# Editing a minibinder against Prasinovirus adenosylmethionine decarboxylase

The binder covers a mostly helical surface of adenosylmethionine decarboxylase from an unclassified Prasinovirus. A phenylalanine and several isoleucines form a nonpolar patch there, bordered by charged side chains and exposed loop backbone. The binder is a helical protein of 80 residues. All structures and outcomes here are predictions, untested by experiment.

Target sequence: MKHLIGLLEDCEIKTIQELDERMTRVAKFCEFTVVSQAFHQFEPFGATGVLVLAESHFSAHTYPEHRKVYLDVFCCSADFDPKKCAKIIEIIFGGKLEWQVVIR

Starting binder: SNEAPLLKFGKRISKERIDALLILVKVVMKMAKKNKKLRKKLKKIRKRLKKIKKNIKNKKKVREELKEVLIEFAKVMDEV

The predicted pose of the binder on its target:
Amino acid sequence: MKHLIGLLEDCEIKTIQELDERMTRVAKFCEFTVVSQAFHQFEPFGATGVLVLAESHFSAHTYPEHRKVYLDVFCCSADFDPKKCAKIIEIIFGGKLEWQVVIR
Amino acid sequence: SNEAPLLKFGKRISKERIDALLILVKVVMKMAKKNKKLRKKLKKIRKRLKKIKKNIKNKKKVREELKEVLIEFAKVMDEV
């Protein structure tokens, strides 16, 4: 199984609403099936979000004071393409993504 | 809206970044399968991106064309 781990730089996301919008669009264009989700708003800003995918997850933690987002995508699908997913993340979030794949 | 992140992505121009955009166009084309008007727009966007890739060494000319293409692409992405 492939686990995409990434650090997105030059990306400022302050609120649950912004993070939800970005994560949901990535899930849509990566053709993930979202079954549930949870978000938490930090003060004064910053958010954590998790999308529960069919047999997997997509999580992100934003640190807007440093213009960073830490994210990971764990997908059990045999046709999961982490390089394609990373490209879509970078386009939709609008920053610069440093990423790697861990085989698990 | 997809416009702001798309325009931010397009500030750096390379063959790899155009290829990433073409991958996303293919995904959006699949989503627009039953929408003839959107499919026509996406075919034009794809053609313009391929032309930008061919002319990548003339960055001054392609930068303005890429900006225009990404504004249109963002509108289509917002509709699917």
């Amino acid at each position: 199984m492939k686990h995409l781990i990434g650090l997105l730089e030059d990306c400022e996301i302050k609120t649950i609403q912004e993070l939800d919008e970005r994560m949901t669009r990535v899930a849509k264009f990566c053709e993930f099936t979202v079954v549930s989700q949870a978000f938490h708003q930090f003060e004064p800003f910053g958010a954590t979000g998790v999308l529960v995918l069919a047999e997997s997850h997509f999580s992100a933690h934003t640190y807007p004071e440093h213009r960073k987002v830490y994210l990971d995508v764990f997908c059990c699908s045999a046709d999961f393409d982490p390089k394609k997913c990373a490209k879509i993340i970078e386009i939709i979030f609008g920053g610069k993504l440093e990423w790697q794949v861990v085989i698990r | 809206s997809n416009e702001a992140p798309l325009l931010k992505f397009g500030k750096r121009i390379s063959k790899e970044r155009i290829d990433a955009l073409l991958i996303l166009v293919k995904v959006v084309m699949k989503m627009a399968k039953k929408n003839k008007k959107l499919r026509k727009k996406l075919k034009k966007i794809r053609k313009r991106l391929k032309k930008i890739k061919k002319n990548i060494k003339n960055k001054k000319k392609v930068r303005e064309e890429l900006k225009e293409v990404l504004i249109e692409f963002a509108k289509v992405m917002d509709e699917v």

Residues belong to the binder unless marked as the target's. Each round edits the best design so far and is compared with it.

## Round 1: M31K

M31, in helix 2, lies against target K28 and F29. With lysine there, the design underperforms in silico by a wide margin. K31 reaches the same residues, so the likely cost is a positive charge beside a target lysine and a nonpolar ring.

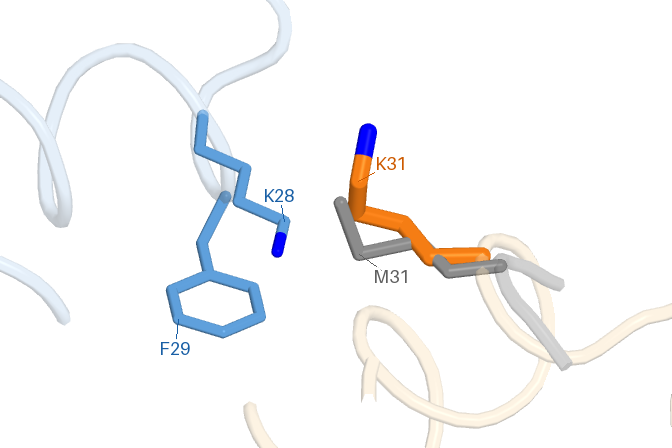
M31K beside target K28 and F29, with the old side chain gray, the new one orange and target residues blue. Each close-up shows one of several predicted models, with close polar atoms joined by dashes; the discussion ignores those that don't recur across predictions.

## Round 2: L24F, M77P and V80Y

L24 in helix 2, M77 in helix 4 and the terminal V80 all touch target F29. L24 also meets target I91, and the V80 backbone hydrogen-bonds to target K28. The variant heavily underperforms in silico and cannot be placed reliably. Proline may break helix 4, or the added rings may crowd the patch.

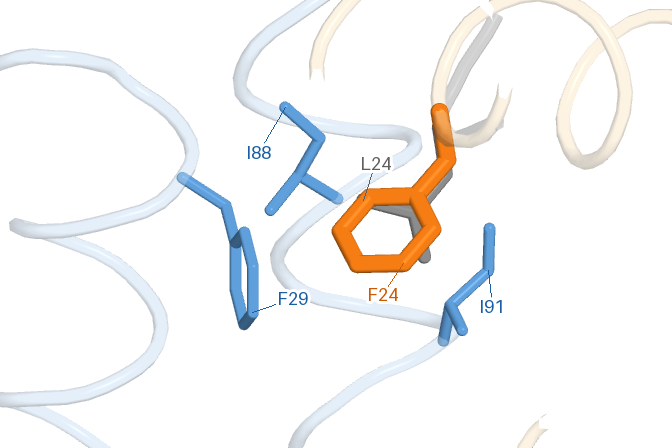
L24F, overlaid on the earlier design's pose, with target F29, I88 and I91.

## Round 3: F9Y

F9, in helix 1, rests on target E90 and I91. Tyrosine outperforms it in silico and is carried forward. The contacts stay the same and do not explain the gain, though a ring with a polar tip may suit this boundary between nonpolar and charged surface.

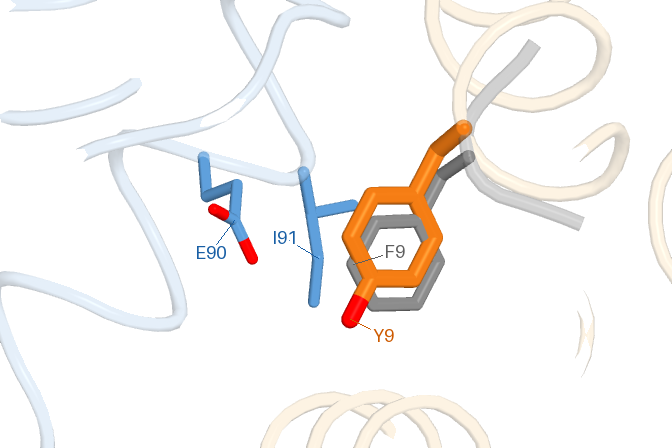
F9Y with target E90 and I91.

## Round 4: S1N, P5L and K30Y

The S1 backbone hydrogen-bonds to target E21 and R25, P5 in helix 1 touches target R22, and K30 in helix 2 pairs with target E31. Together the edits underperform badly in silico. No dependable pose emerges, leaving the cause open, although tyrosine cannot preserve the salt bridge.

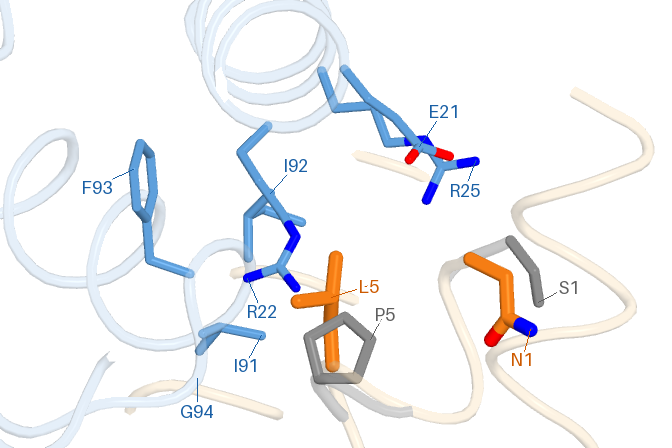
P5L and S1N, overlaid on the earlier pose, near target E21, R22, R25 and I92.

## Round 5: P5I, K8Y and V80D

P5 touches target R22, while K8 in helix 1 meets target G94 and bonds to the backbone of target D10. V80 contacts target K28 and F29. In silico, this combination greatly underperforms. I5 reaches target R25, I91 and I92, but Y8 only grazes the target's loops and D80 makes no lasting contact. Those losses, along with a broken salt bridge from R17 to target E90, may outweigh the new contacts.

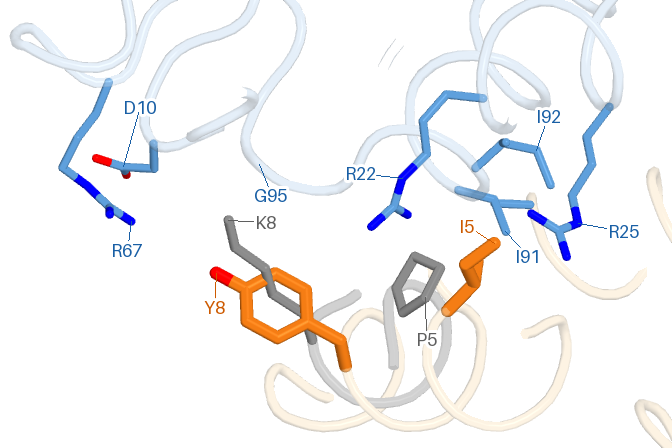
P5I and K8Y near target D10, R25, I91 and I92.

## Round 6: P5R, K30R and M31L

P5 sits against target R22, K30 pairs with target E31, and M31 covers target K28 and F29. The result underperforms in silico. L31 and R30 keep the old contacts, and R5 gains a salt bridge to target E21. However, R5 lies near target R22 and R25, and R30 near target K84, so repulsion may contribute. K8 also loses its hold on target D10.

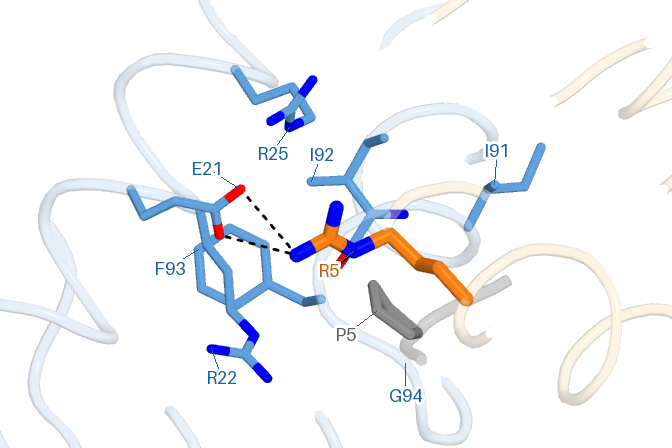
P5R near target E21, R22, R25 and I92.

## Round 7: L6F, Y9F and L21M

L6 and Y9 in helix 1 and L21 in helix 2 converge on target I91. The edited design underperforms in silico by a large margin, even though all three replacements still touch that residue. Undoing the tyrosine edit probably costs something, but the contacts do not account for the size of the drop.

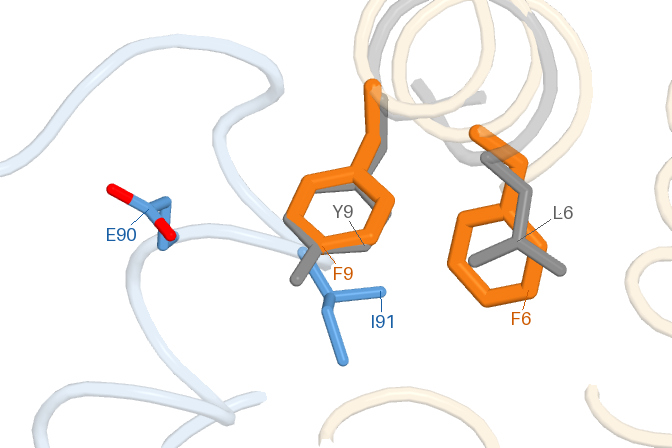
Y9F and L6F with target E90 and I91.

## Round 8: K8N and V28F

K8 contacts target D10 and G94, and V28 in helix 2 touches target F29. This pair strongly underperforms in silico, with no trustworthy placement on the target. A phenyl ring may be too large for the valine's space, but neither edit is tested alone.

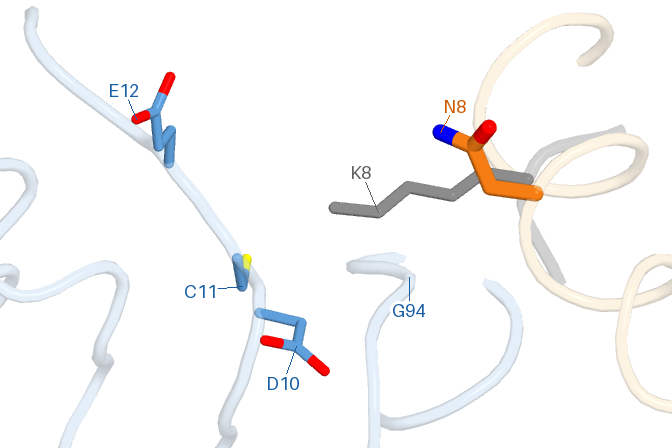
K8N with target D10, C11, E12 and G94.

## Round 9: N2D, L24V and M31R

N2, in helix 1, leans on target R25. L24 spans target F29 and I91, and M31 meets target K28 and F29. The variant underperforms sharply in silico. D2 forms a salt bridge with target R25, but the shorter V24 trades target F29 for target I88. R31 brings positive charge close to target K28, plausibly repeating the problem of round 1.

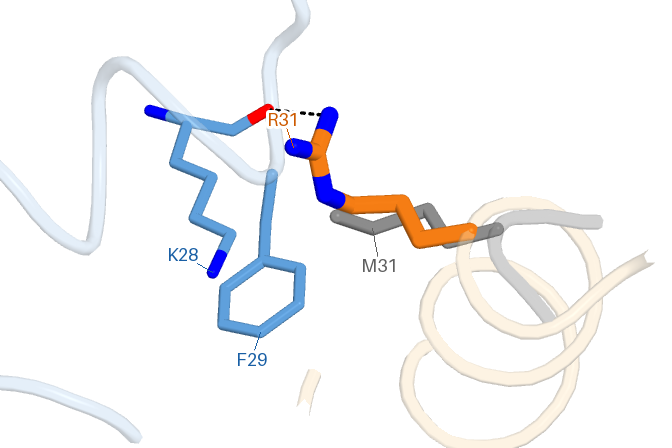
M31R with target K28 and F29.

## Round 10: L21Y

L21 lies against target I91. Tyrosine in its place underperforms in silico. Y21 keeps that contact, but others rearrange: target E90 gains a hydrogen bond from Y9 and loses its salt bridge with R17. The larger side chain may shift how the binder sits.

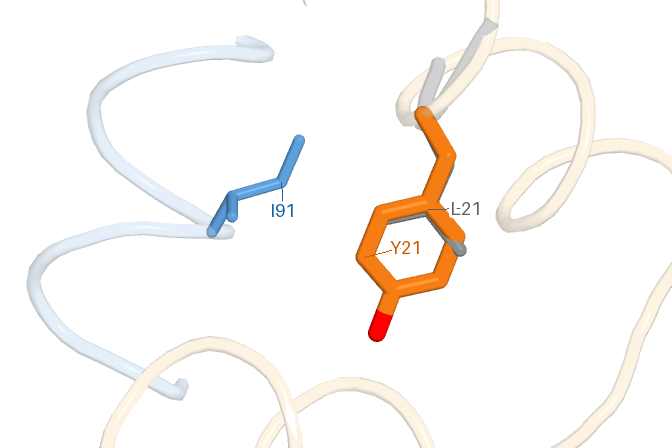
L21Y with target I91.

## Round 11: L6Q, V27F and M77I

L6 touches target I91, while V27 in helix 2 and M77 both meet target F29. In silico the trio underperforms severely, and its pose is uncertain. Added polarity, bulk or branching could each disturb the fit around the nonpolar patch.

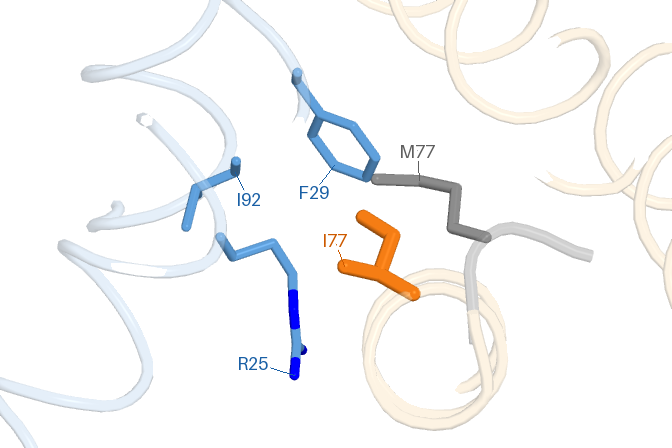
M77I with target R25, F29 and I92.

## Round 12: R12W

R12, in the loop after helix 1, forms a salt bridge with target D10. The variant roughly matches the best design so far in silico and is not kept. W12 has no stable contact with the target, which suggests that this salt bridge is dispensable.

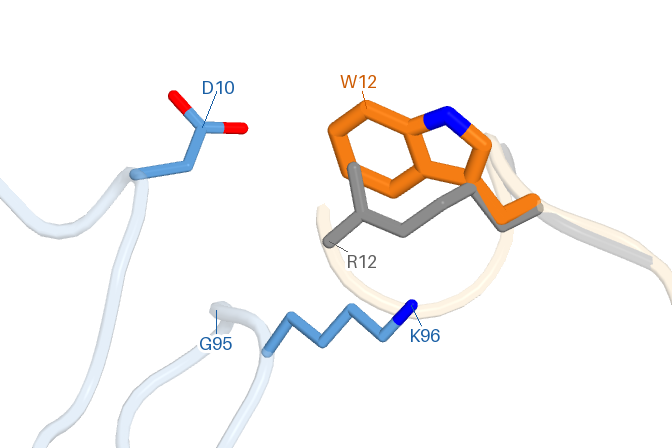
R12W with target D10, G95 and K96.

## Round 13: A20G and V27I

In helix 2, A20 touches target K87 and V27 touches target F29. Changing both gives a design that underperforms in silico. I27 extends to target K84 and I88, but G20 hardly reaches the surface and V80 loses target F29. Glycine may also make the helix less stable.

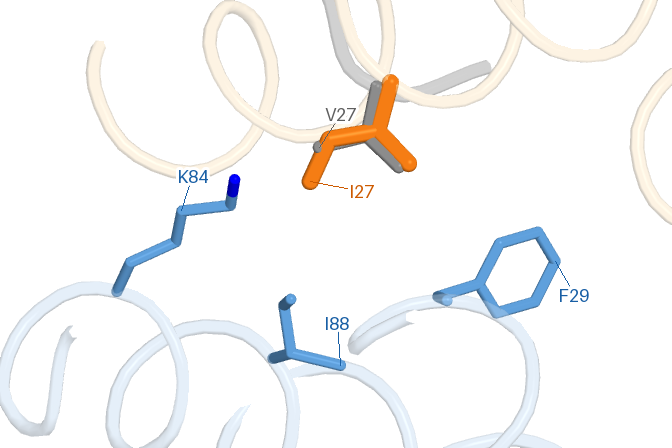
V27I with target F29, K84 and I88.

## Round 14: S1N, K8N and K11R

S1 bonds through its backbone to target E21 and R25, K8 contacts target D10 and G94, and K11 in helix 1 has no regular target partner. This set outperforms the best design so far in silico, and all three edits are kept.

N1 retains the bond to target R25, N8 hydrogen-bonds to the backbones of target D10 and G94, and R11 pairs with target D10. R17 adds a bond to the backbone of target G95. Better polar pairing with these loops may explain the shared gain. The presence of K8N here also casts suspicion on V28F in round 8.

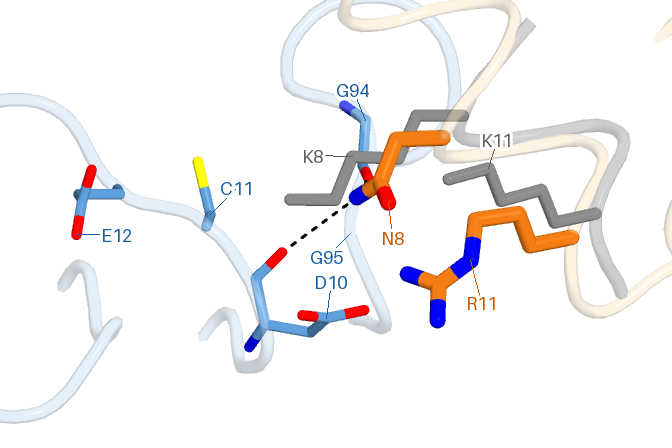
K8N and K11R near target D10, G94 and G95.

## Round 15: R12I and A74N

R12 pairs with target D10, while A74 in helix 4 makes no consistent target contact. The double edit outperforms in silico and is carried forward. I12 gives up the salt bridge, and N74 hydrogen-bonds to target R25 through both backbone and side chain. New packing joins P5 to target F93, L24 to target I88 and M77 to target R25. The bonds from N74 are a plausible cause, though neither edit is isolated.

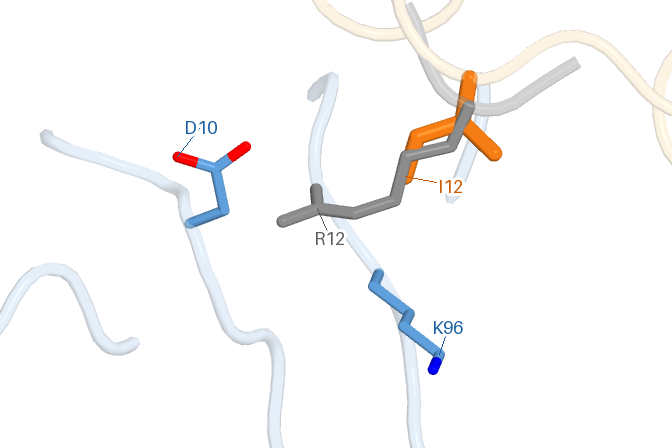
R12I with target D10 and K96.

## Round 16: N8L

N8 hydrogen-bonds to the backbones of target D10 and G94. Leucine underperforms it in silico. L8 finds no steady partner, and P5 loses target F93. Leucine is similar in size but lacks the amide, so hydrogen bonding appears to be what counts here.

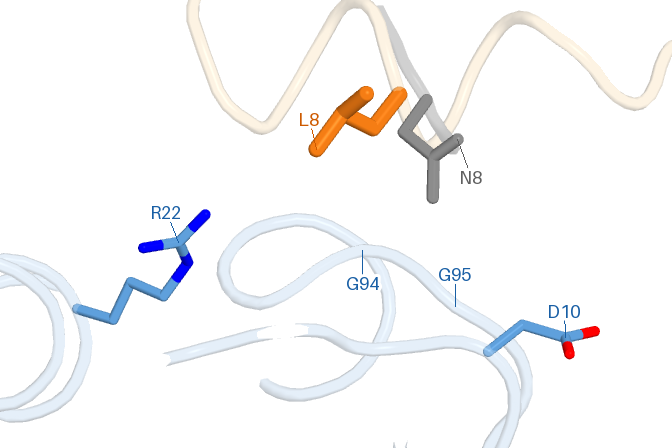
N8L with target D10, R22, G94 and G95.

## Round 17: L21F and M77L

L21 meets target I91, and M77 lies across target R25 and F29. In silico, the pair underperforms. Both replacements keep those partners, but R17 loses its links to target E90 and G95. The lost salt bridge echoes round 10 and suggests that a ring at position 21 unsettles nearby contacts.

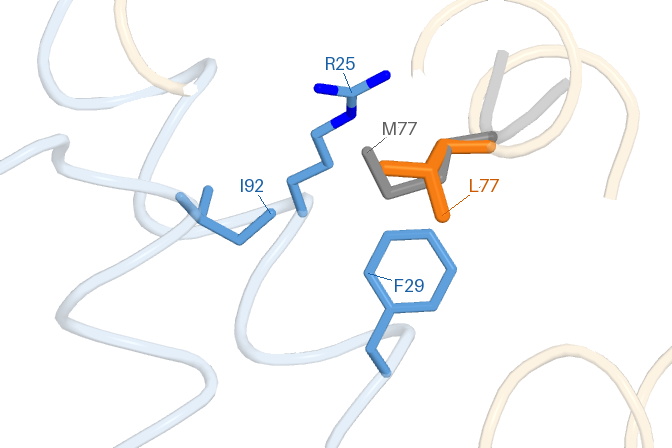
M77L with target R25, F29 and I92.

## Round 18: N2Y and M77Q

N2 hydrogen-bonds to target R22 and touches target R25, while M77 covers target R25 and F29. The variant underperforms the best design so far in silico. Y2 touches target R25 and I92 but lacks the hydrogen bond, and Q77 retains only target F29. N74 also loses its backbone bond to target R25, so a looser hold on the target's arginines may be responsible.

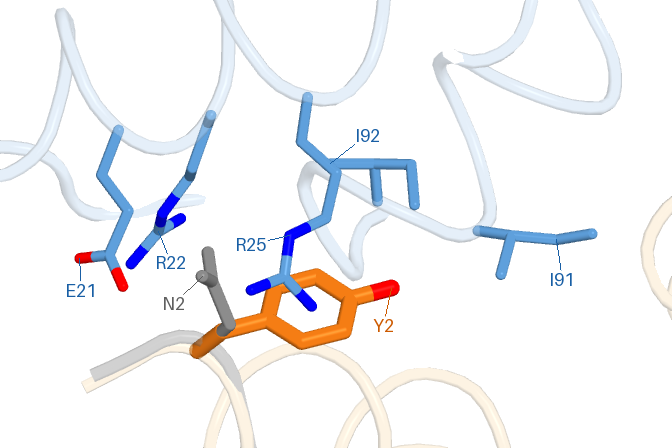
N2Y near target R22, R25 and I92.

## Round 19: Y9R

Y9 rests on target E90 and I91. With arginine there, the design greatly underperforms in silico. Despite its complementary charge, R9 settles on neither target E90 nor any other target residue, and R17 loses target E90 and G95. The ring probably supplies packing that a flexible, charged side chain cannot.

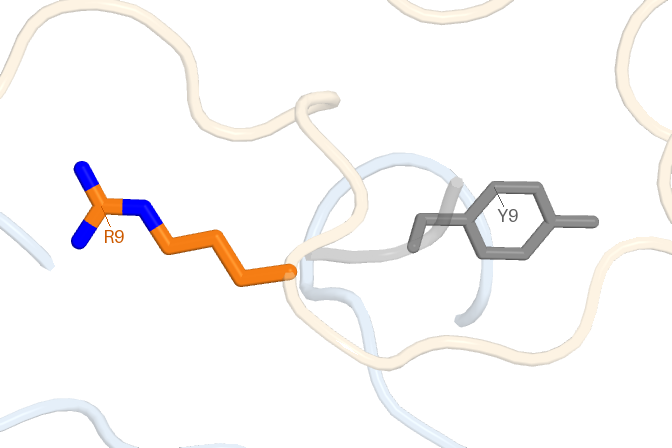
Y9R, with the old binder overlaid on the new pose.

## The resulting design

The overall best design comes from round 15 and carries S1N, K8N, F9Y, K11R, R12I and A74N. It far outperforms the starting binder in silico, and its interface is predicted with confidence.

Final binder: NNEAPLLNYGRIISKERIDALLILVKVVMKMAKKNKKLRKKLKKIRKRLKKIKKNIKNKKKVREELKEVLIEFNKVMDEV

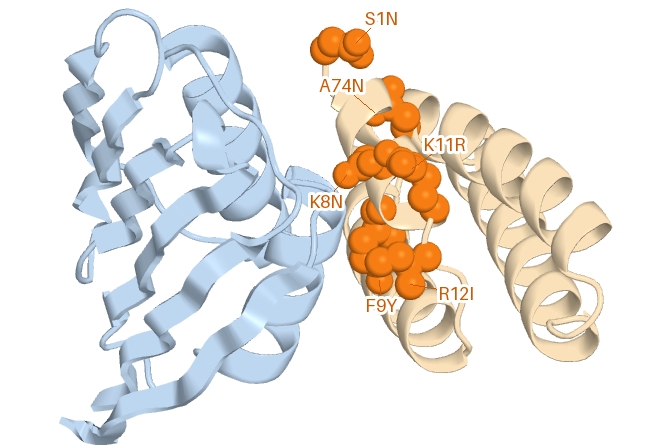
The whole final complex, with the target pale blue, the binder pale orange and side chains that differ from the start as orange spheres.

## What this target wants from a binder

The predictions favor aliphatic side chains over the nonpolar patch. L24, V27, V28, M31, M77 and V80 surround target F29, while L21 and L24 cover target I91. No variant that changes these residues improves the design, although most such edits come in combinations. Position 9 favors an aromatic ring against target E90 and I91, with tyrosine ahead of phenylalanine.

Around the patch, the predictions favor specific polar partners: asparagine at position 8 for the backbones of target D10 and G94, arginine at 17 for target E90 and G95, and asparagines at 2 and 74 for target R22 and R25. Among these, only position 8 is tested by a single edit.

The predictions argue against positive charge at positions 9 and 31, a ring at 21 and leucine at 8. Less directly, they discourage extra bulk around target F29 and proline or glycine within helices 2 and 4. An added salt bridge does not by itself assure stronger predicted binding, particularly when it comes with lost packing or like charges nearby.